Mutating a minibinder against a bacterial HEPN domain-containing protein

The target was a bacterial HEPN domain-containing protein, modelled with this sequence: MKPYESWLIKAYHDLISAKKLARDEEPVLDTAIYHTQQCAEKALKAYLSYKQQPPQKSHNLRLLVELCQEIDETFAELLDDAEELSPFATAYRYPDIIMEPDAQEVEVAAKQAEKIFDFVRQKVPLSDEVIAKITGTIVRTGG

The starting minibinder was: SEERRERMRRLYLQLLRQAIEEAEEIRERMRRGGSEEVEEEAEEIKEVAYELAFIMERLIEEDEELRELMEELMSIVDQL

Predicted starting complex, target first:
């Protein structure tokens, strides 16, 4: 499995974690919204990995999108989404900052993360096996 | 929306204030005799400060309060 494919699988796991934590009978909304940022971060890092760019330590989504833009200008479409998701990782660093997103805020953040994830997925080649893992579909065998 | 922007602005203000408080604490510990642990914490808070500056780059041009807190944070971090 190629490194960028592993990044996308982990990004997908963050996305479904955010949705599960938000929709559970006992929701954990602050953690759910953190996972939306993590999904976006890993998806963008997957693209940079696919393009063989230097590994990025940054959690800053705007920086990551700008690096992707240097390769493919259409990533500019993601700037506003990335900016809105960016603070959720840094806020998680400080336990005294009580993020209290409501369910609607988490739903918006999850859609933004999913948009970024889907955008990257469409820009990189994926095997049928990887596609099945990141869409939850059963891999069809050719007849 | 305007409500979401204001909520995000308040979050950024909180982040800057927490980072300033942490940076001040680290600076004081370095002045009393640092350690490998304190030096590592100093590098981490520098990374946080630079990331905050980058994601707020457009906001601080138009928001004096965010800009003032960012300048305060960077002033402390530059001493680490």
């Amino acid at each position: 499995m190629k490194p960028y494919e592993s990044w996308l699988i982990k990004a997908y796991h963050d996305l479904i974690s955010a949705k599960k934590l938000a929709r559970d009978e006992e929701p954990v909304l602050d953690t759910a919204i953190y996972h939306t940022q993590q999904c976006a971060e890993k998806a963008l890092k997957a693209y940079l990995s696919y393009k063989q760019q230097p590994p990025q330590k940054s959690h800053n989504l705007r920086l990551l999108v700008e690096l992707c833009q240097e390769i493919d200008e259409t990533f500019a479409e993601l700037l506003d989404d990335a900016e809105e998701l960016s603070p959720f990782a840094t806020a998680y660093r400080y336990p005294d900052i009580i993020m209290e997103p409501d369910a609607q805020e988490v739903e918006v953040a999850a859609k933004q993360a999913e948009k970024i994830f889907d955008f990257v997925r469409q820009k990189v080649p994926l095997s049928d096996e990887v596609i099945a893992k990141i869409t939850g579909t059963i891999v069809r065998t050719g007849g | 929306s305007e409500e979401r922007r204001e909520r995000m602005r308040r979050l950024y203000l909180q982040l800057l204030r927490q980072a300033i408080e942490e940076a001040e604490e680290i600076r004081e510990r370095m002045r009393r005799g640092g350690s490998e642990e304190v030096e590592e914490e100093a590098e981490e808070i520098k990374e946080v400060a630079y990331e905050l500056a980058f994601i707020m780059e457009r906001l601080i041009e138009e928001d004096e309060e965010l800009r003032e807190l960012m300048e305060e944070l960077m002033s402390i971090v530059d001493q680490l």

All structures and all changes in binding were predicted by computation, and none was confirmed by measurement.

Round 1 made Q18W and V48D in the starting binder, the initial parent sequence. The bottom line was poorer predicted binding. Binder Q18, on helix 1, had rested against target Y94 and I97, and V48, on helix 2, against target R93. The mutant could not be placed reliably, so its contacts offered no explanation.

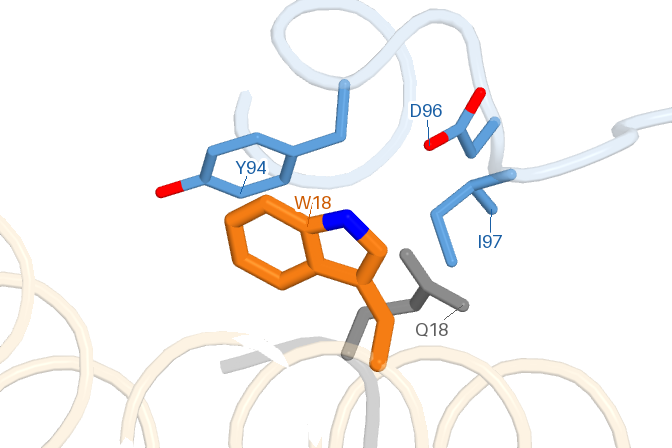
Q18W is shown near target Y94, D96 and I97, with the old side chain gray, the new one orange and target residues blue. Dashes in these pictures mark polar contacts in a single prediction; the discussion ignores those that don't recur across predictions.

Round 2 tried R4K, L15N and V48E, and the call was that predicted binding went far down. Binder R4 had formed a salt bridge with target E84, L15 had nestled among target T90, A91, Y94 and I97, and V48 had touched target R93. No dependable complex emerged. A polar asparagine plausibly suited that largely nonpolar patch poorly, though any of the mutations could have contributed.

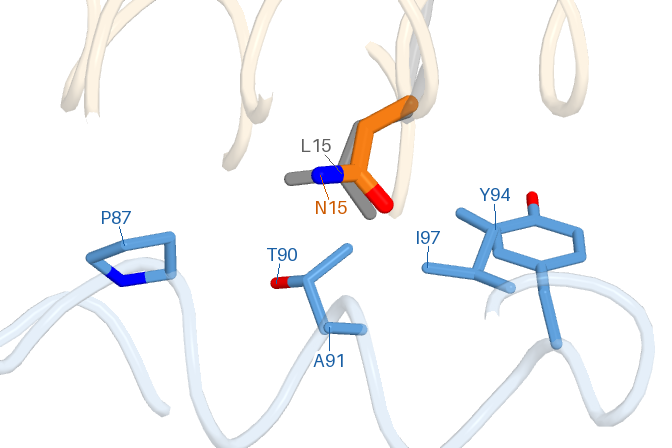
L15N is shown near target P87, T90, A91, Y94 and I97, with the variant laid onto the parent's pose.

Round 3 combined L15I, E47Q and M56L. In this binder, they boosted predicted binding and were carried forward. I15 kept target T90, A91 and I97 but let go of Y94, while positions 47 and 56 had no lasting target contact before or after. Elsewhere, binder M8 gained packing against target E84 and F54 against target R62, and R58 lost its salt bridge to target E83. The helices may have settled a little differently, but the contacts did not clearly explain the gain.

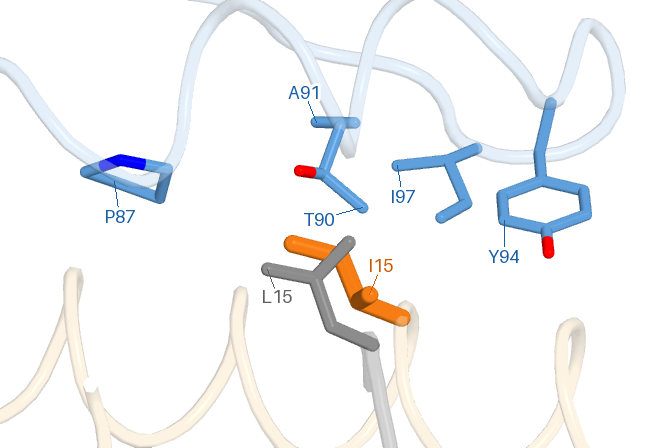
L15I is shown with target P87, T90, A91, Y94 and I97.

Round 4 made Y12F, I15L and Q18V. There was reason to expect binding to be neither stronger nor weaker, and the parent sequence stayed. The binder shifted on the target. F12 reached target E84 and F88 as well as P87, L15 traded target T90 and I97 for M99, and V18 kept target I97 without Y94. Binder R4 gained a salt bridge to target D81 while R7 lost its own to target E105, so gains and losses may have cancelled.

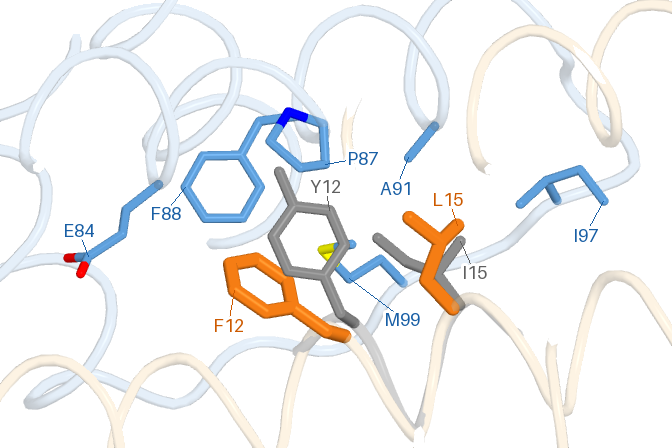
I15L and Y12F are shown with target E84, P87, F88, A91, I97 and M99, with the old binder laid onto the new pose.

Round 5 tried A19Q and E51R, and the bottom line was much poorer predicted binding. Binder A19 had only grazed target Y94, whereas E51 had hydrogen-bonded to target S58 and the backbone of H59. The mutant had no trustworthy placement. Arginine is long and cannot accept hydrogen bonds as a carboxylate does, which made it a likely culprit, although A19Q was not ruled out.

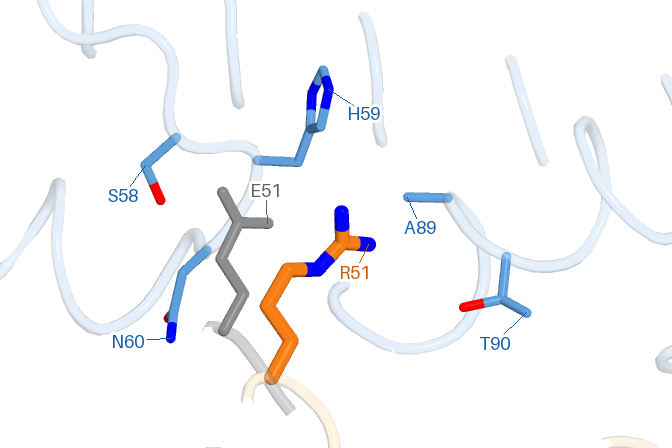
E51R is shown with target S58, H59, N60, A89 and T90.

Round 6 paired E51D with F54H. The call was that predicted binding went far up, making this the parent sequence. The shorter D51 kept the hydrogen bonds to target S58 and H59 and added packing against N60. H54 retained phenylalanine's contacts with target R62 and L63, and its polar ring allowed hydrogen bonds to target N60 and E66. Binder Q47 also settled against target K57 and S58. Together, the mutations probably matched this polar loop and the adjoining helix more closely.

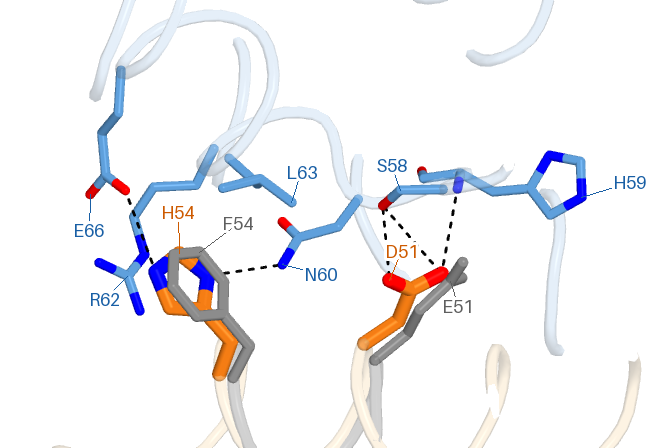
F54H and E51D are shown with target S58, H59, N60, R62, L63 and E66.

Round 7 made Y12F and A19D. In this binder, they greatly reduced predicted binding. Y12 had lain against target P87 and A19 at the edge of target Y94, and the new contacts could not be resolved. Since Y12F had been tolerated in different company in round 4, suspicion fell more on the charge placed beside the target's aromatic ring.

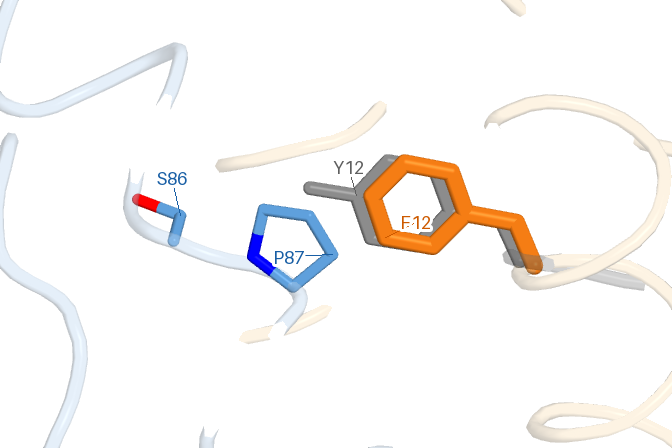
Y12F is shown with target S86 and P87.

Round 8 tried V48I and I55L. There was reason to expect stronger binding, and both entered the parent sequence. Position 48 still leaned on target R93, and position 55 on target N60 and S86. Nearby, binder E44 gained a salt bridge to target R93, and D51 a backbone hydrogen bond to target N60. Modest changes in nonpolar shape may have seated helix 2 better for these polar contacts.

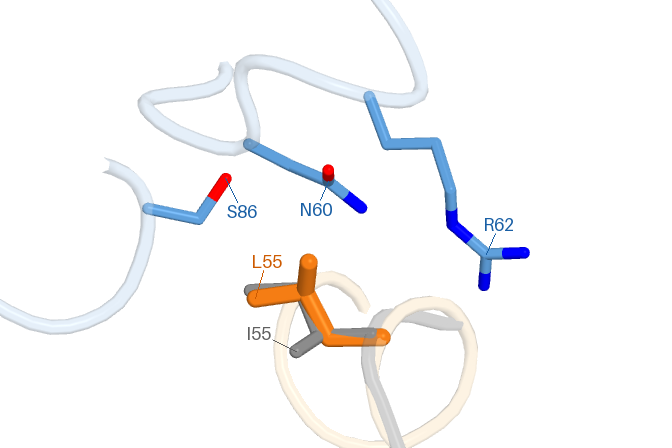
I55L is shown with target N60, R62 and S86.

Round 9 introduced E22K and I45Q, and the bottom line was poorer predicted binding. Binder E22 had made a salt bridge with target R93 and a hydrogen bond to target Y94, while K22 merely brushed Y94. Position 45 went from skimming that tyrosine to hydrogen-bonding with it, which apparently did not make up for the charge reversal.

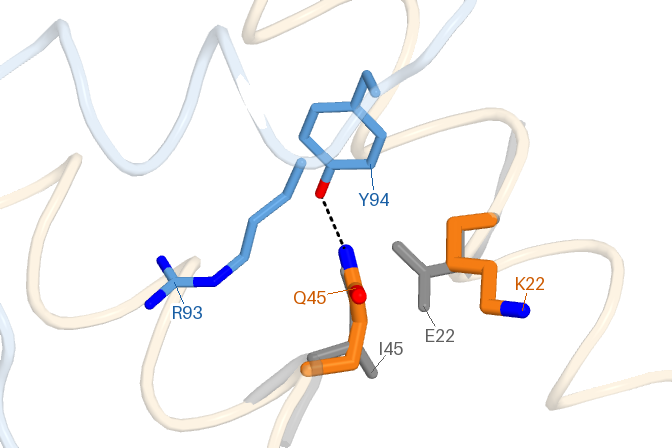
E22K and I45Q are shown with target R93 and Y94.

Round 10 made Q47Y and D51Q, and the call was that predicted binding fell sharply. Y47 kept target S58 but lost K57. Q51 hydrogen-bonded to target T90, abandoning aspartate's bonds to target S58, H59 and N60. Binder H54 also lost its hydrogen bonds to target N60 and R62, suggesting that the contacts along this loop depended on one another.

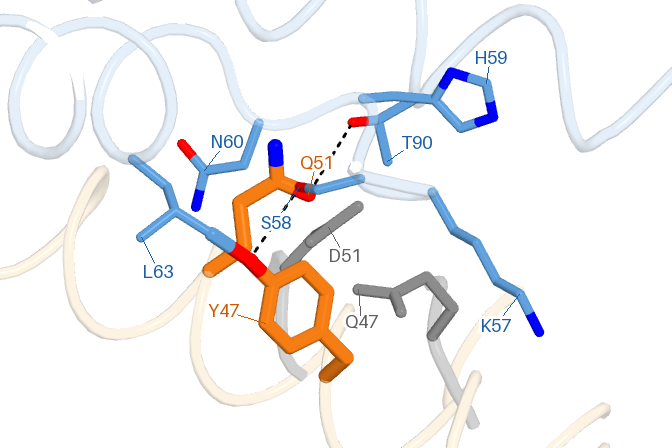
D51Q and Q47Y are shown with target K57, S58, H59, N60, L63 and T90.

Round 11 tried Q14V and Q18F. In this binder, they reduced predicted binding. V14 still touched target I97, and F18 kept target Y94 and I97 while adding D96. The contacts did not account for the decline, though glutamines may have suited a partly exposed edge better than nonpolar side chains.

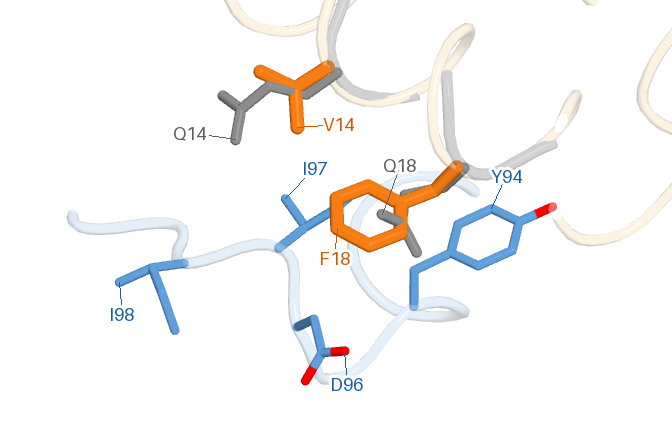
Q18F and Q14V are shown with target Y94, D96, I97 and I98.

Round 12 combined Q18A and H54Y, and there was reason to expect weaker binding. The small A18 touched target Y94 but no longer I97. Y54 kept a hydrogen bond to target E66 but lacked histidine's bond to N60. Binder D51 also lost its backbone bond to target N60, and E57 its salt bridge to target R62, perhaps because the larger ring disturbed its neighbours.

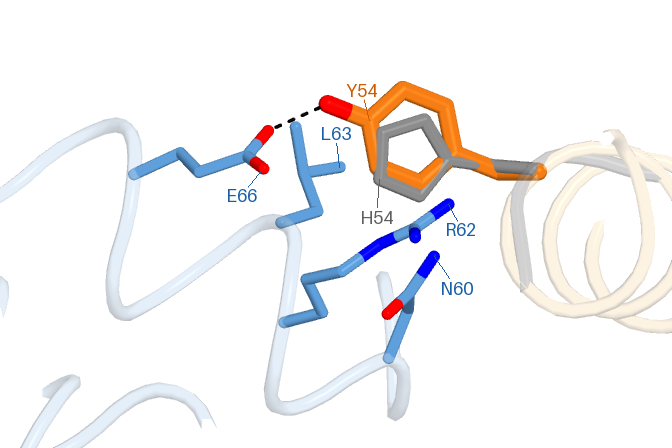
H54Y is shown with target N60, R62, L63 and E66.

Round 13 made R7K and L11V, with a bottom line of poorer predicted binding. K7 preserved the salt bridge to target E105. L11 had fitted against target P87, F88 and A91, whereas the shorter V11 scarcely reached P87 and A91. Lost nonpolar packing seemed the likelier cause, although binder H54 also lost its backbone bond to target R62.

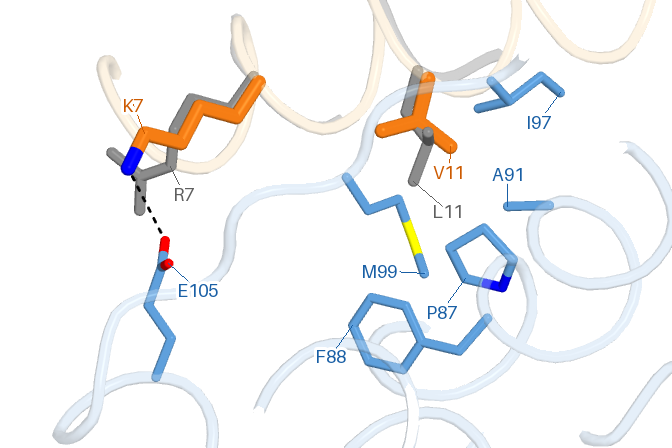
L11V and R7K are shown with target P87, F88, A91, I97, M99 and E105.

Round 14 tried R7T and I45K, and the call was that predicted binding went far down. T7 gave up the salt bridge to target E105 and found no stable partner. Where I45 had skimmed target Y94, K45 put a positive charge near target R93. Losing an attraction while adding a repulsion probably hurt, and binder L11 and Q47 lost packing too.

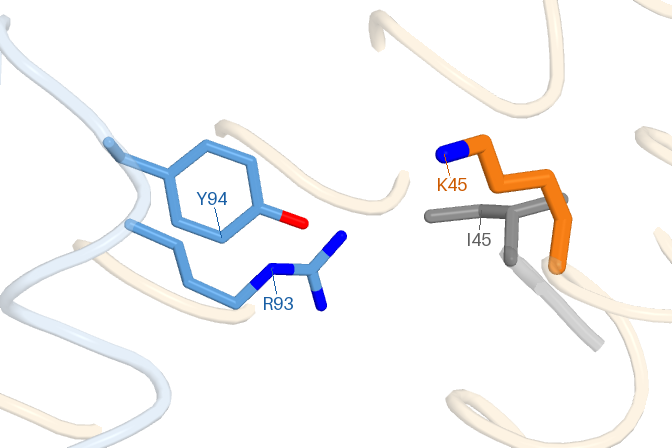
I45K is shown with target R93 and Y94.

Round 15 paired Q18L with I48F. In this binder, they greatly reduced predicted binding. L18 kept target Y94 and I97, and F48 spread beyond target R93 onto T90 and Y94. However, binder E44 lost its salt bridge to target R93, L11 lost target F88, and Q47 lost target K57. The bulky ring may have gained its contacts by displacing others.

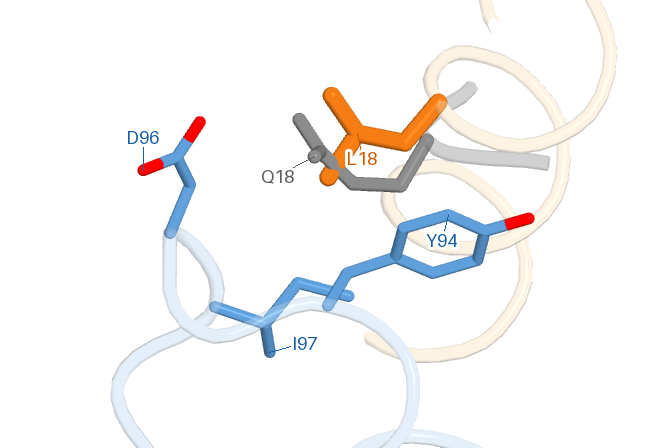
Q18L is shown with target Y94, D96 and I97.

Round 16 made R7Y, Q14L and I45V, and there was reason to expect weaker binding. Y7 exchanged the salt bridge with target E105 for packing against target M99 and a hydrogen bond to its backbone. L14 touched target M99 as well as I97, and V45 lost the faint contact with target Y94. The new contacts apparently did not repay what was given up.

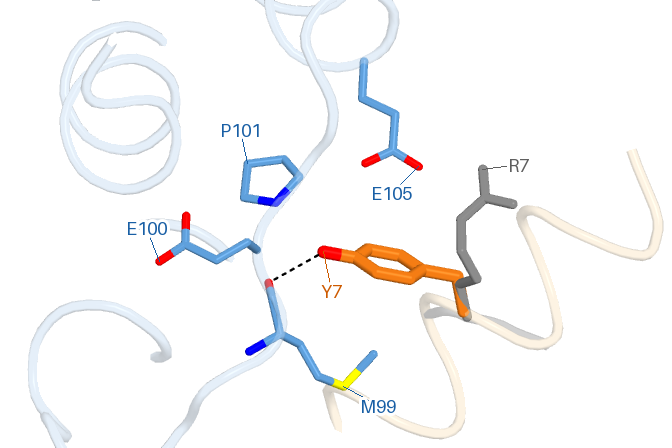
R7Y is shown with target M99, E100, P101 and E105.

Round 17 combined M8N, I48E and D51I, and the bottom line was much poorer predicted binding. Binder M8 had covered target E84 and P87, I48 had lain along target R93, and D51 had bonded to the target loop from S58 to N60. No reliable arrangement was found for the mutant. Making two packing residues polar while removing the carboxylate plausibly mismatched all three sites.

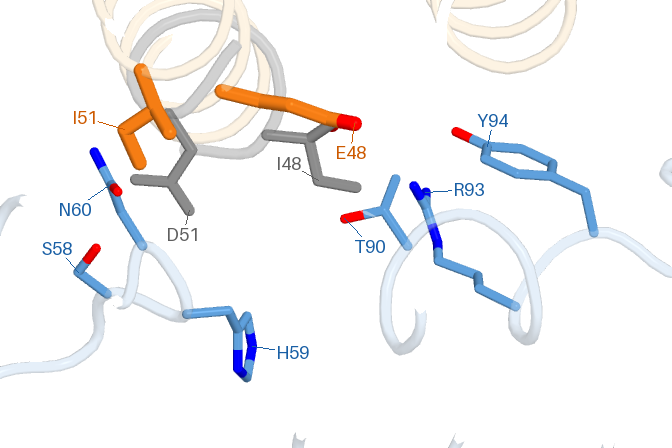
D51I and I48E are shown with target S58, H59, N60, T90, R93 and Y94.

Round 18 tried M8R and I15W, and the call was that predicted binding dropped steeply. R8 kept target P87 but lost E84, despite their opposite charges. W15 kept target T90 and traded A91 and I97 for P87 and Y94. Binder L11 lost packing against target A91, as did E22 against target Y94, suggesting that tryptophan was too large for the site.

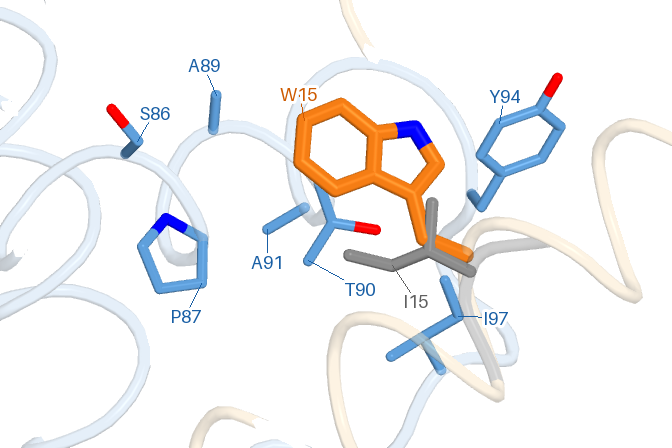
I15W is shown with target S86, P87, A89, T90, A91, Y94 and I97.

The best design came from round 8, carried L15I, E47Q, V48I, E51D, F54H, I55L and M56L, and was predicted to bind far better than the start. Its sequence was: SEERRERMRRLYLQILRQAIEEAEEIRERMRRGGSEEVEEEAEEIKQIAYDLAHLLERLIEEDEELRELMEELMSIVDQL

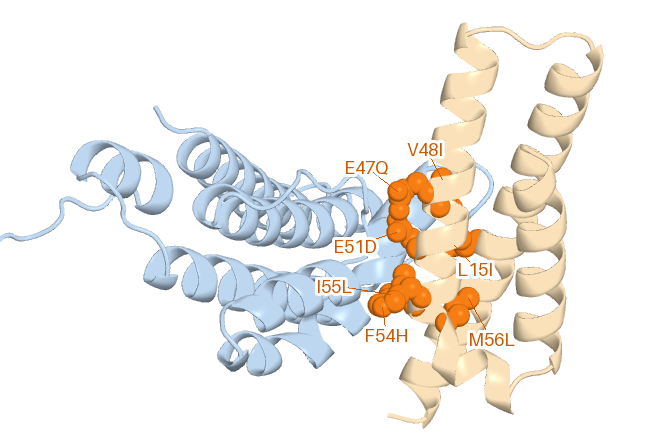
The final complex is shown with the target pale blue, the binder pale orange and the side chains that differ from the start as orange spheres.

On binder helix 2, the predictions favored compact hydrogen-bonding side chains facing the target stretch from S58 to E66, with D51 and H54 together giving the largest gain. They favored aliphatic residues alongside, I48 against target R93 and L55 against target N60 and S86. On helix 1, they favored medium-sized nonpolar residues (M8, L11 and isoleucine or leucine at 15) over the target patch around P87, F88 and A91, and no variant replacing Q14 or Q18 did better. Complementary charges surrounded this core: binder R4 and R7 met target E84 and E105, binder E22 and E44 met target R93, and binder E57 met target R62.

Because mutations always came in groups, the cautions about single positions remained inferences. The predictions went against designs with a bulky aromatic at binder position 15 or 48, a shorter side chain at 11, a polar replacement at 8, 15 or 19, or an acid at 48, even beside the target's arginine. They also went against lysine at 22 or 45, near target R93, and every design that gave up the carboxylate at 51.